Side-chain changes in a nanobody against an IDEAL domain protein

The target was an IDEAL domain-containing protein from Bacillaceae: MKRHLLNSPQSDESSIHSLLAEMILDEALLNFRKEKIEQEIDRALCEKNKDDFLRLCKELNELHRQYGYTM

The starting binder was a nanobody (VHH): EVQLVESGGGLVQPGGSLRLSCAASGFWFSFSPMSWVRQAPGKGLEWVAVITGSGRRIDYVDSVKGRFTISRDNAKKSLYLQMNSLRAEDTAVYYCAKNGYGGGEFDSRGQGTLVTVSS

Backbone model:
């Protein structure tokens, strides 16, 4: 095999752009989910809704377990 | 792994003040609500105060309202409890806790710092 790893612009550049786009979308979705959970926790405490507060904290912990080690 | 380290406890006379600190790591501190809980000698755990990740929502147990102030510094990953007008019944080991609102949830807390209020 004689191809350049990063110098085949039509094939490698398209693959690199697709991988970069996926990574950017995944990070944006994670940040959106984190911010949404935080807003819901604020609401739950304002309403003194202990059941929602605990459920939302568990959701944040689970999200951290799923993605916190991927960096 | 979650790490929580409390400091600032000590011996103080009634009417005095102390400021407790908690250093946190191993989780998304800025998004996580944080609490102070305490355990008096021979007693069960009592929730004292909670603050949300943004710091916009705060609540206290009635016995400390007006005397204690919870705060956080998200840039320093630190939680604080300013305790004023201390009373003998405030004597306890104080714990920094992740989530601890509603009492008794301890999947993440530190080793505690002792506050003794005595004449």
């Amino acid at each position: 095999m004689k191809r350049h790893l990063l110098n085949s612009p039509q094939s490698d550049e398209s693959s690199i752009h697709s991988l970069l786009a996926e990574m950017i979308l995944d990070e944006a979705l994670l940040n959106f989910r984190k911010e949404k959970i935080e807003q819901e926790i604020d609401r739950a405490l304002c309403e003194k809704n202990k059941d929602d507060f605990l459920r939302l904290c568990k959701e944040l912990n689970e999200l951290h377990r799923q993605y916190g080690y991927t960096m | 792994e979650v790490q929580l380290v409390e400091s600032g406890g000590g011996l103080v006379q009634p009417g005095g003040s102390l400021r407790l600190s908690c250093a946190a790591s191993g989780f998304w501190f800025s998004f996580s609500p944080m609490s102070w809980v305490r355990q008096a000698p021979g007693k069960g755990l009592e929730w004292v105060a909670v603050i949300t990740g943004s710091g916009r929502r705060i609540d206290y147990v009635d016995s400390v309202k007006g005397r204690f102030t919870i705060s956080r510094d998200n840039a320093k990953k630190s939680l604080y409890l300013q305790m004023n007008s201390l009373r003998a019944e405030d004597t306890a080991v104080y714990y920094c806790a992740k989530n601890g609102y509603g009492g008794g949830e301890f999947d993440s807390r530190g080793q505690g710092t002792l506050v003794t209020v005595s004449s």

The site was mostly helical. It offered hydrophobic side chains (L30, I41, L45, F53, L60, L63), an acidic patch (E35, E38, D42), and polar residues such as N61 and H64. The nanobody met it with all three binding loops, CDR1, CDR2 and CDR3. Residues are numbered sequentially along each chain, not by an antibody scheme.

All structures and binding changes described here were computed, not measured. Each mutant was made from, and compared with, the best design so far, called the template.

Changing Y to G at position 101 gave a mutant expected to be a far weaker binder. In the template, this CDR3 tyrosine lay against target L45, K50 and F53. The mutant could not be placed reliably on the target, but glycine has no side chain, so the loss of that packing was the likely cause.

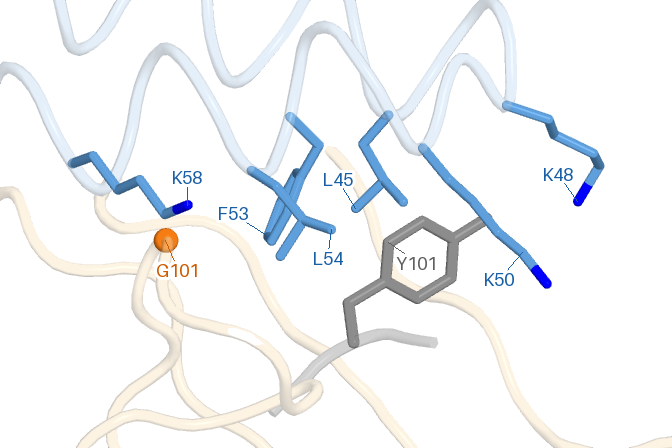
Y to G at position 101, overlaid on the template's pose, with the old side chain gray, the new residue orange and target residues, including L45, K50 and F53, blue. Each close-up shows one of several predicted models, with close polar atoms joined by dashes; some don't hold up in repeat predictions, and the text doesn't count them.

A mutant with G to H at position 26 and P to W at position 33 was also expected to bind far more weakly. In CDR1, G26 had only grazed target H64, while P33 sat against target I41, F53 and C57. Tryptophan may have been too large for the proline's space, though the new pose was uncertain and neither mutation was tried alone.

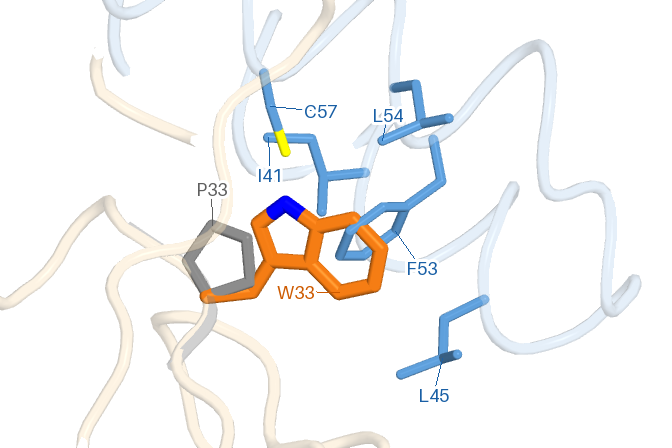
P to W at position 33, overlaid on the template's pose near target I41, F53 and C57.

With G to K at position 53, a far weaker binder was predicted. This CDR2 glycine had lightly touched target E38. A lysine beside a glutamate might seem attractive, but no dependable complex emerged, perhaps because the loop needed glycine's small size or backbone freedom.

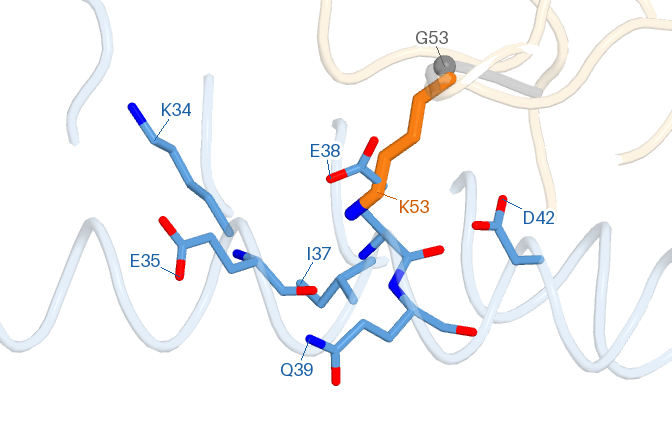
G to K at position 53, overlaid on the template's pose near target E35, E38 and D42.

Pairing W to M at position 28 with V to A at position 50 was expected to weaken binding greatly. Binder W28 had spread across target L30, K34, L60, L63, H64 and G68, and binder V50 had met target L45. Both replacements offered less hydrophobic surface, a plausible explanation, although the mutant's own contacts were unresolved.

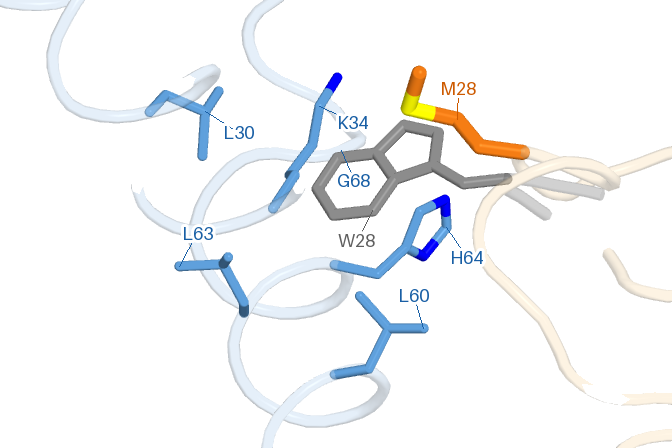
W to M at position 28, overlaid on the template's pose near target L30, L60 and H64.

The mutation T to R at position 52 produced what was expected to be a far weaker binder. The CDR2 threonine had hydrogen-bonded to target D42 and rested against D42 and L45. Arginine complemented the local charge but was probably too long for this close fit, and its placement was uncertain.

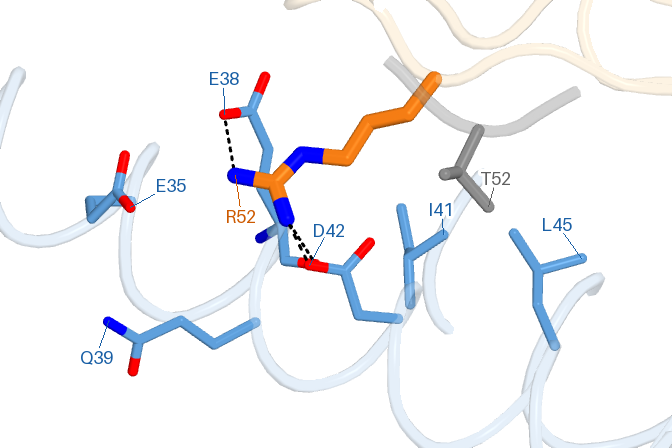
T to R at position 52, with target E38, D42 and L45.

Weaker binding was predicted for W to R at position 28 together with S to A at position 54. Arginine brought a charge to the largely hydrophobic patch under the tryptophan. Binder S54 had made a backbone hydrogen bond to target E38 and a further bond to D42, and alanine lacks its hydroxyl. Without a trustworthy pose, either change remained a possible cause.

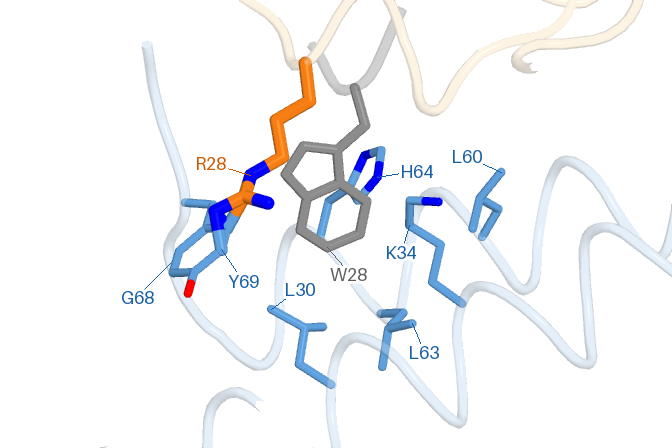
W to R at position 28, with target L30, K34, L60 and H64.

The mutant carrying F to H at position 31 and P to Y at position 33 was expected to be a far weaker binder. Binder F31 had lain against target K34, E35, E38 and L60, and histidine is smaller and more polar. Tyrosine, like tryptophan earlier, may have crowded the proline's place, though no reliable structure confirmed it.

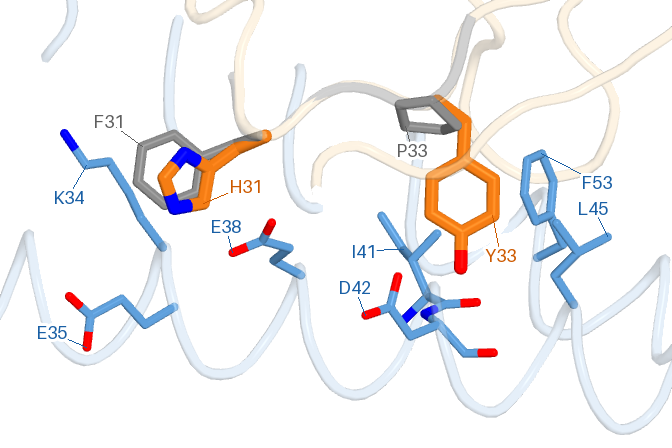
F to H at position 31 and P to Y at position 33, overlaid on the template's pose near target K34, E38, I41 and F53.

After K to S at position 98, binding was expected to stay about the same. The CDR3 lysine's hydrogen bond to target N61 disappeared, and serine made no lasting contact. Neighboring binder N99 gained a hydrogen bond to N61, which may have compensated. The mutation was not kept.

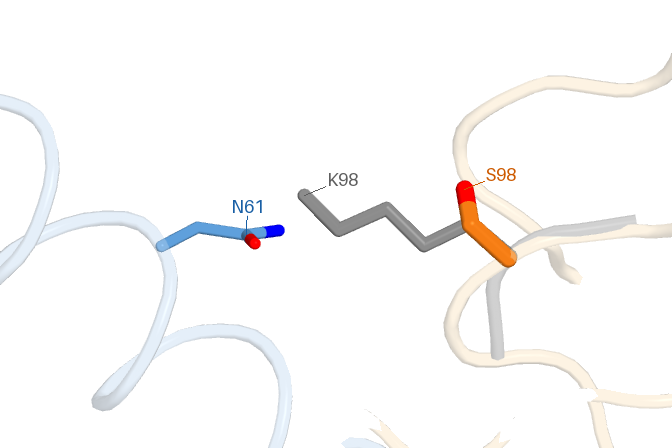
K to S at position 98, with target N61.

Combining F to E at position 31 with E to Y at position 105 gave a far weaker predicted binder. Binder E105 had only brushed target L54, whereas the change at 31 swapped a packed ring for a negative charge beside target E35 and E38. Repulsion and lost packing were reasonable suspects, but the pose was uncertain and the two effects could not be separated.

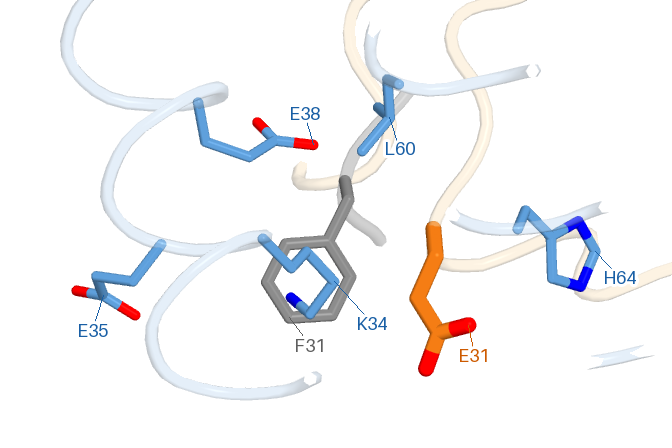
F to E at position 31, with target K34, E35, E38 and L60.

V to I at position 50 plus G to A at position 102 was likewise expected to make a far weaker binder. Binder V50 had rested on target L45, and binder G102 had just reached target K50. Each mutation added only one carbon, yet the mutant found no convincing pose. The old contacts did not explain so large an effect.

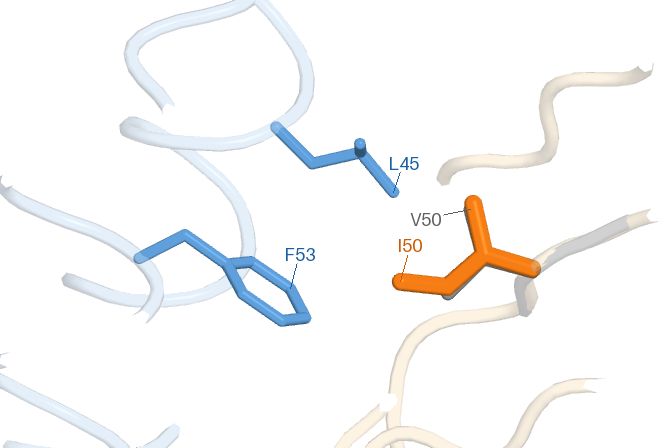
V to I at position 50, overlaid on the template's pose near target L45 and F53.

Changing G to Y at position 100 gave a mutant expected to be a stronger binder. The CDR3 glycine had made no consistent contact, and the tyrosine only skimmed target F53, while binder N99 gained a hydrogen bond to target N61. The benefit may therefore have come partly from steadying the loop. This mutant became the template.

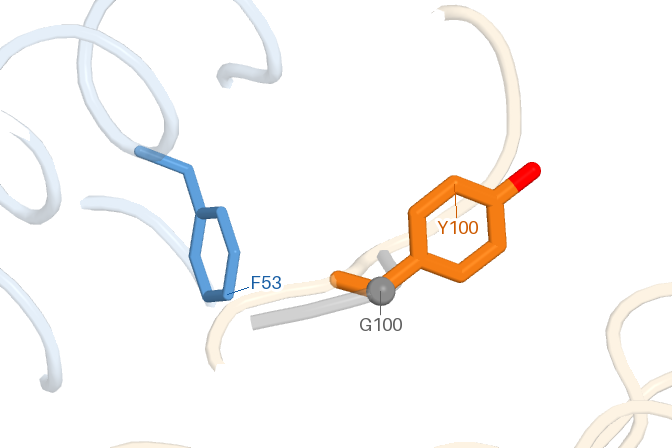
G to Y at position 100, with target F53.

A mutant with S to H at position 30, S to F at position 32 and R to F at position 57 was expected to be a far stronger binder. H30 lightly touched target E38, where serine had made no stable contact. F32 settled against target L60, N61 and H64, where serine had merely grazed L60. F57 covered target D42, L45 and C46, as arginine had, and binder W28 traded target L60 for Y67. Added aromatic packing probably helped, though no single mutation could take the credit. All three entered the template.

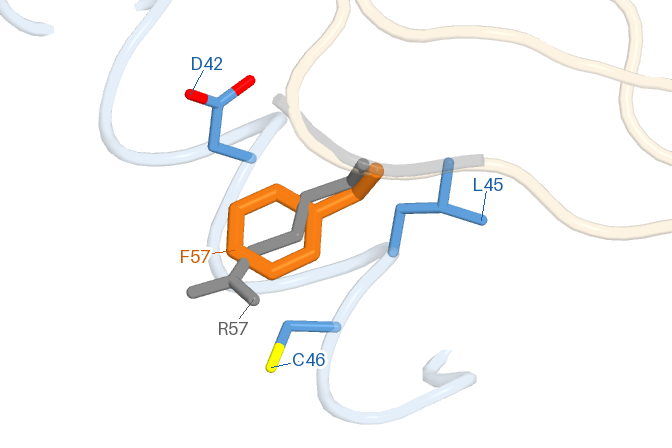
R to F at position 57, with target D42, L45 and C46.

For F to T at position 32 with F to Y at position 57, the prediction was a far weaker binder. Threonine kept only a slight touch on target L60, and binder W28 shifted back from target Y67 to L60. Tyrosine retained the contacts of F57. This pattern suggested that the ring at 32 mattered, although a cost from tyrosine's hydroxyl could not be excluded.

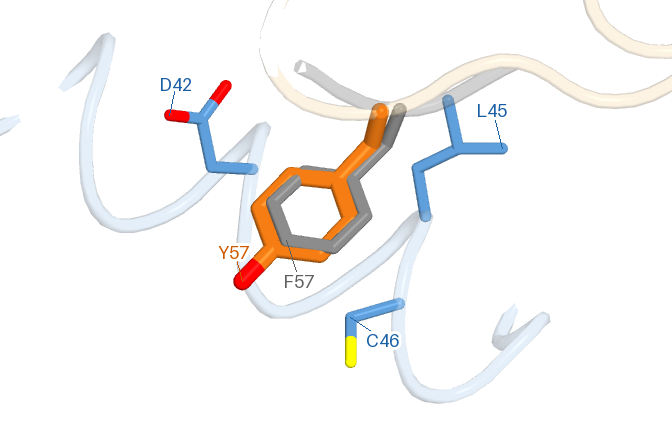
F to Y at position 57, with target D42, L45 and C46.

Together, F to Y at position 27 and D to S at position 59 were expected to make a stronger binder. Binder F27 had leaned on target H64, and binder D59 had formed a salt bridge with target K48. Neither replacement held a steady contact, so the contacts did not explain the gain, though exposed salt bridges often contribute little. Both mutations were carried forward.

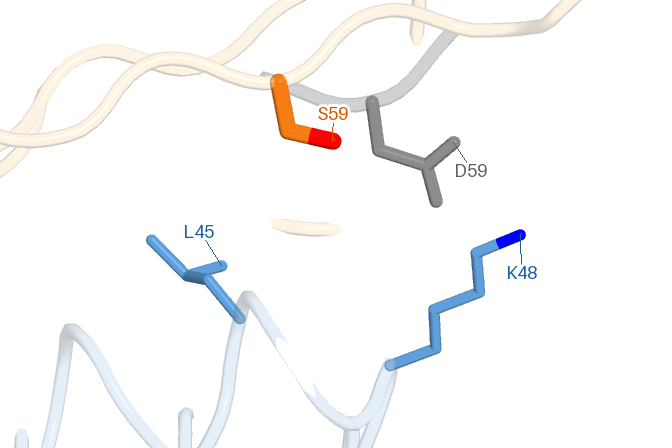
D to S at position 59, with target L45 and K48.

The combination of P to F at position 33, R to T at position 56 and Y to K at position 101 was expected to bind far more weakly. In this template, P33 sat against target F53 and C57, R56 formed salt bridges with target E35, E38 and D42, and Y101 lay along target L45, K48, K50 and F53. The mutant's pose was unreliable. Crowding at 33, lost charge pairing at 56 and a lysine placed among target lysines could each have contributed.

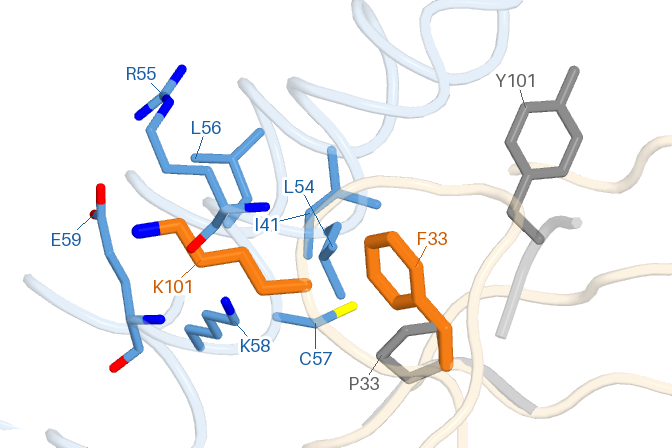
Y to K at position 101 and P to F at position 33, overlaid on the template's pose near target I41, L54 and C57.

With W to T at position 28 and Y to A at position 100, a weaker binder was expected. Tryptophan had covered target L30, H64, Y67 and G68, whereas threonine touched and hydrogen-bonded to H64 alone, which binder F31 now also reached. Alanine still skimmed target F53, but binder N99 lost its hydrogen bond to target N61. The new contacts apparently did not repay the losses.

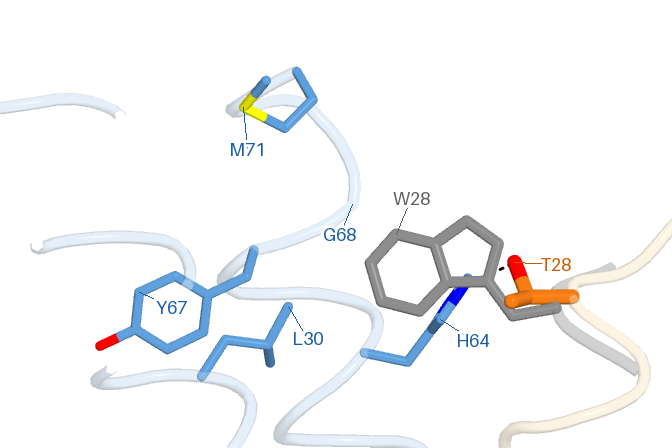
W to T at position 28, with target L30, H64, Y67 and G68.

W to T at position 28, this time with F to A at position 57, also gave a weaker predicted binder. Binder T28 and F31 met target H64 as before, while A57 kept target D42 but no longer reached L45 or C46. Binder R56 stopped packing against target E38, and binder K98 and D107 lost their hydrogen bonds to target N61. Shrinking both aromatic residues seemed to loosen the wider interface.

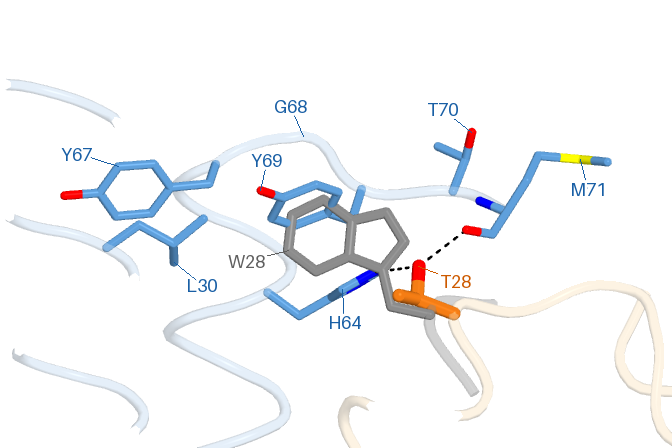
W to T at position 28, with target L30, H64, Y67 and Y69.

The best design overall was the template that these last mutants had been made from: EVQLVESGGGLVQPGGSLRLSCAASGYWFHFFPMSWVRQAPGKGLEWVAVITGSGRFISYVDSVKGRFTISRDNAKKSLYLQMNSLRAEDTAVYYCAKNYYGGGEFDSRGQGTLVTVSS

It carried F to Y at position 27, S to H at 30, S to F at 32, R to F at 57, D to S at 59 and G to Y at 100. Its interface was modelled with confidence, and it was expected to be a far stronger binder than the starting design.

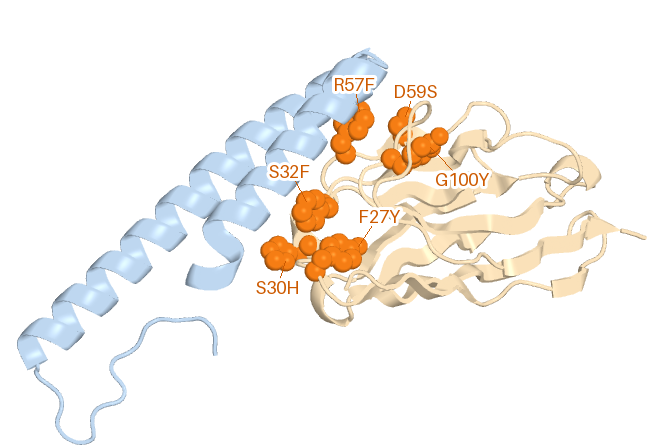
The whole final complex, with the target pale blue, the binder pale orange and the side chains that differ from the start as orange spheres.

Against this target, the predictions favored a binder that laid aromatic side chains along the helices. W28, F31 and F32 covered the region of target L30, L60 and H64, F57 covered target L45 and C46, and Y101 reached target L45, K50 and F53. Tyrosine also outranked glycine at binder position 100. At the acidic patch, the favored arrangement was compact T52, G53 and S54, with R56 supplying positive charge. CDR3 provided hydrogen bonds to target N61, although K98 was replaceable in the starting design, and the best design did without a salt bridge from position 59.

The predictions disfavored glycine at binder position 101 and long basic residues at 52 or 53, despite the acids nearby. Less certainly, because these mutations came in combinations, they also argued against replacing the rings at 28, 31 or 32 with smaller or polar groups, trimming 57 to alanine, putting an aromatic residue in place of P33, or making V50 either larger or smaller.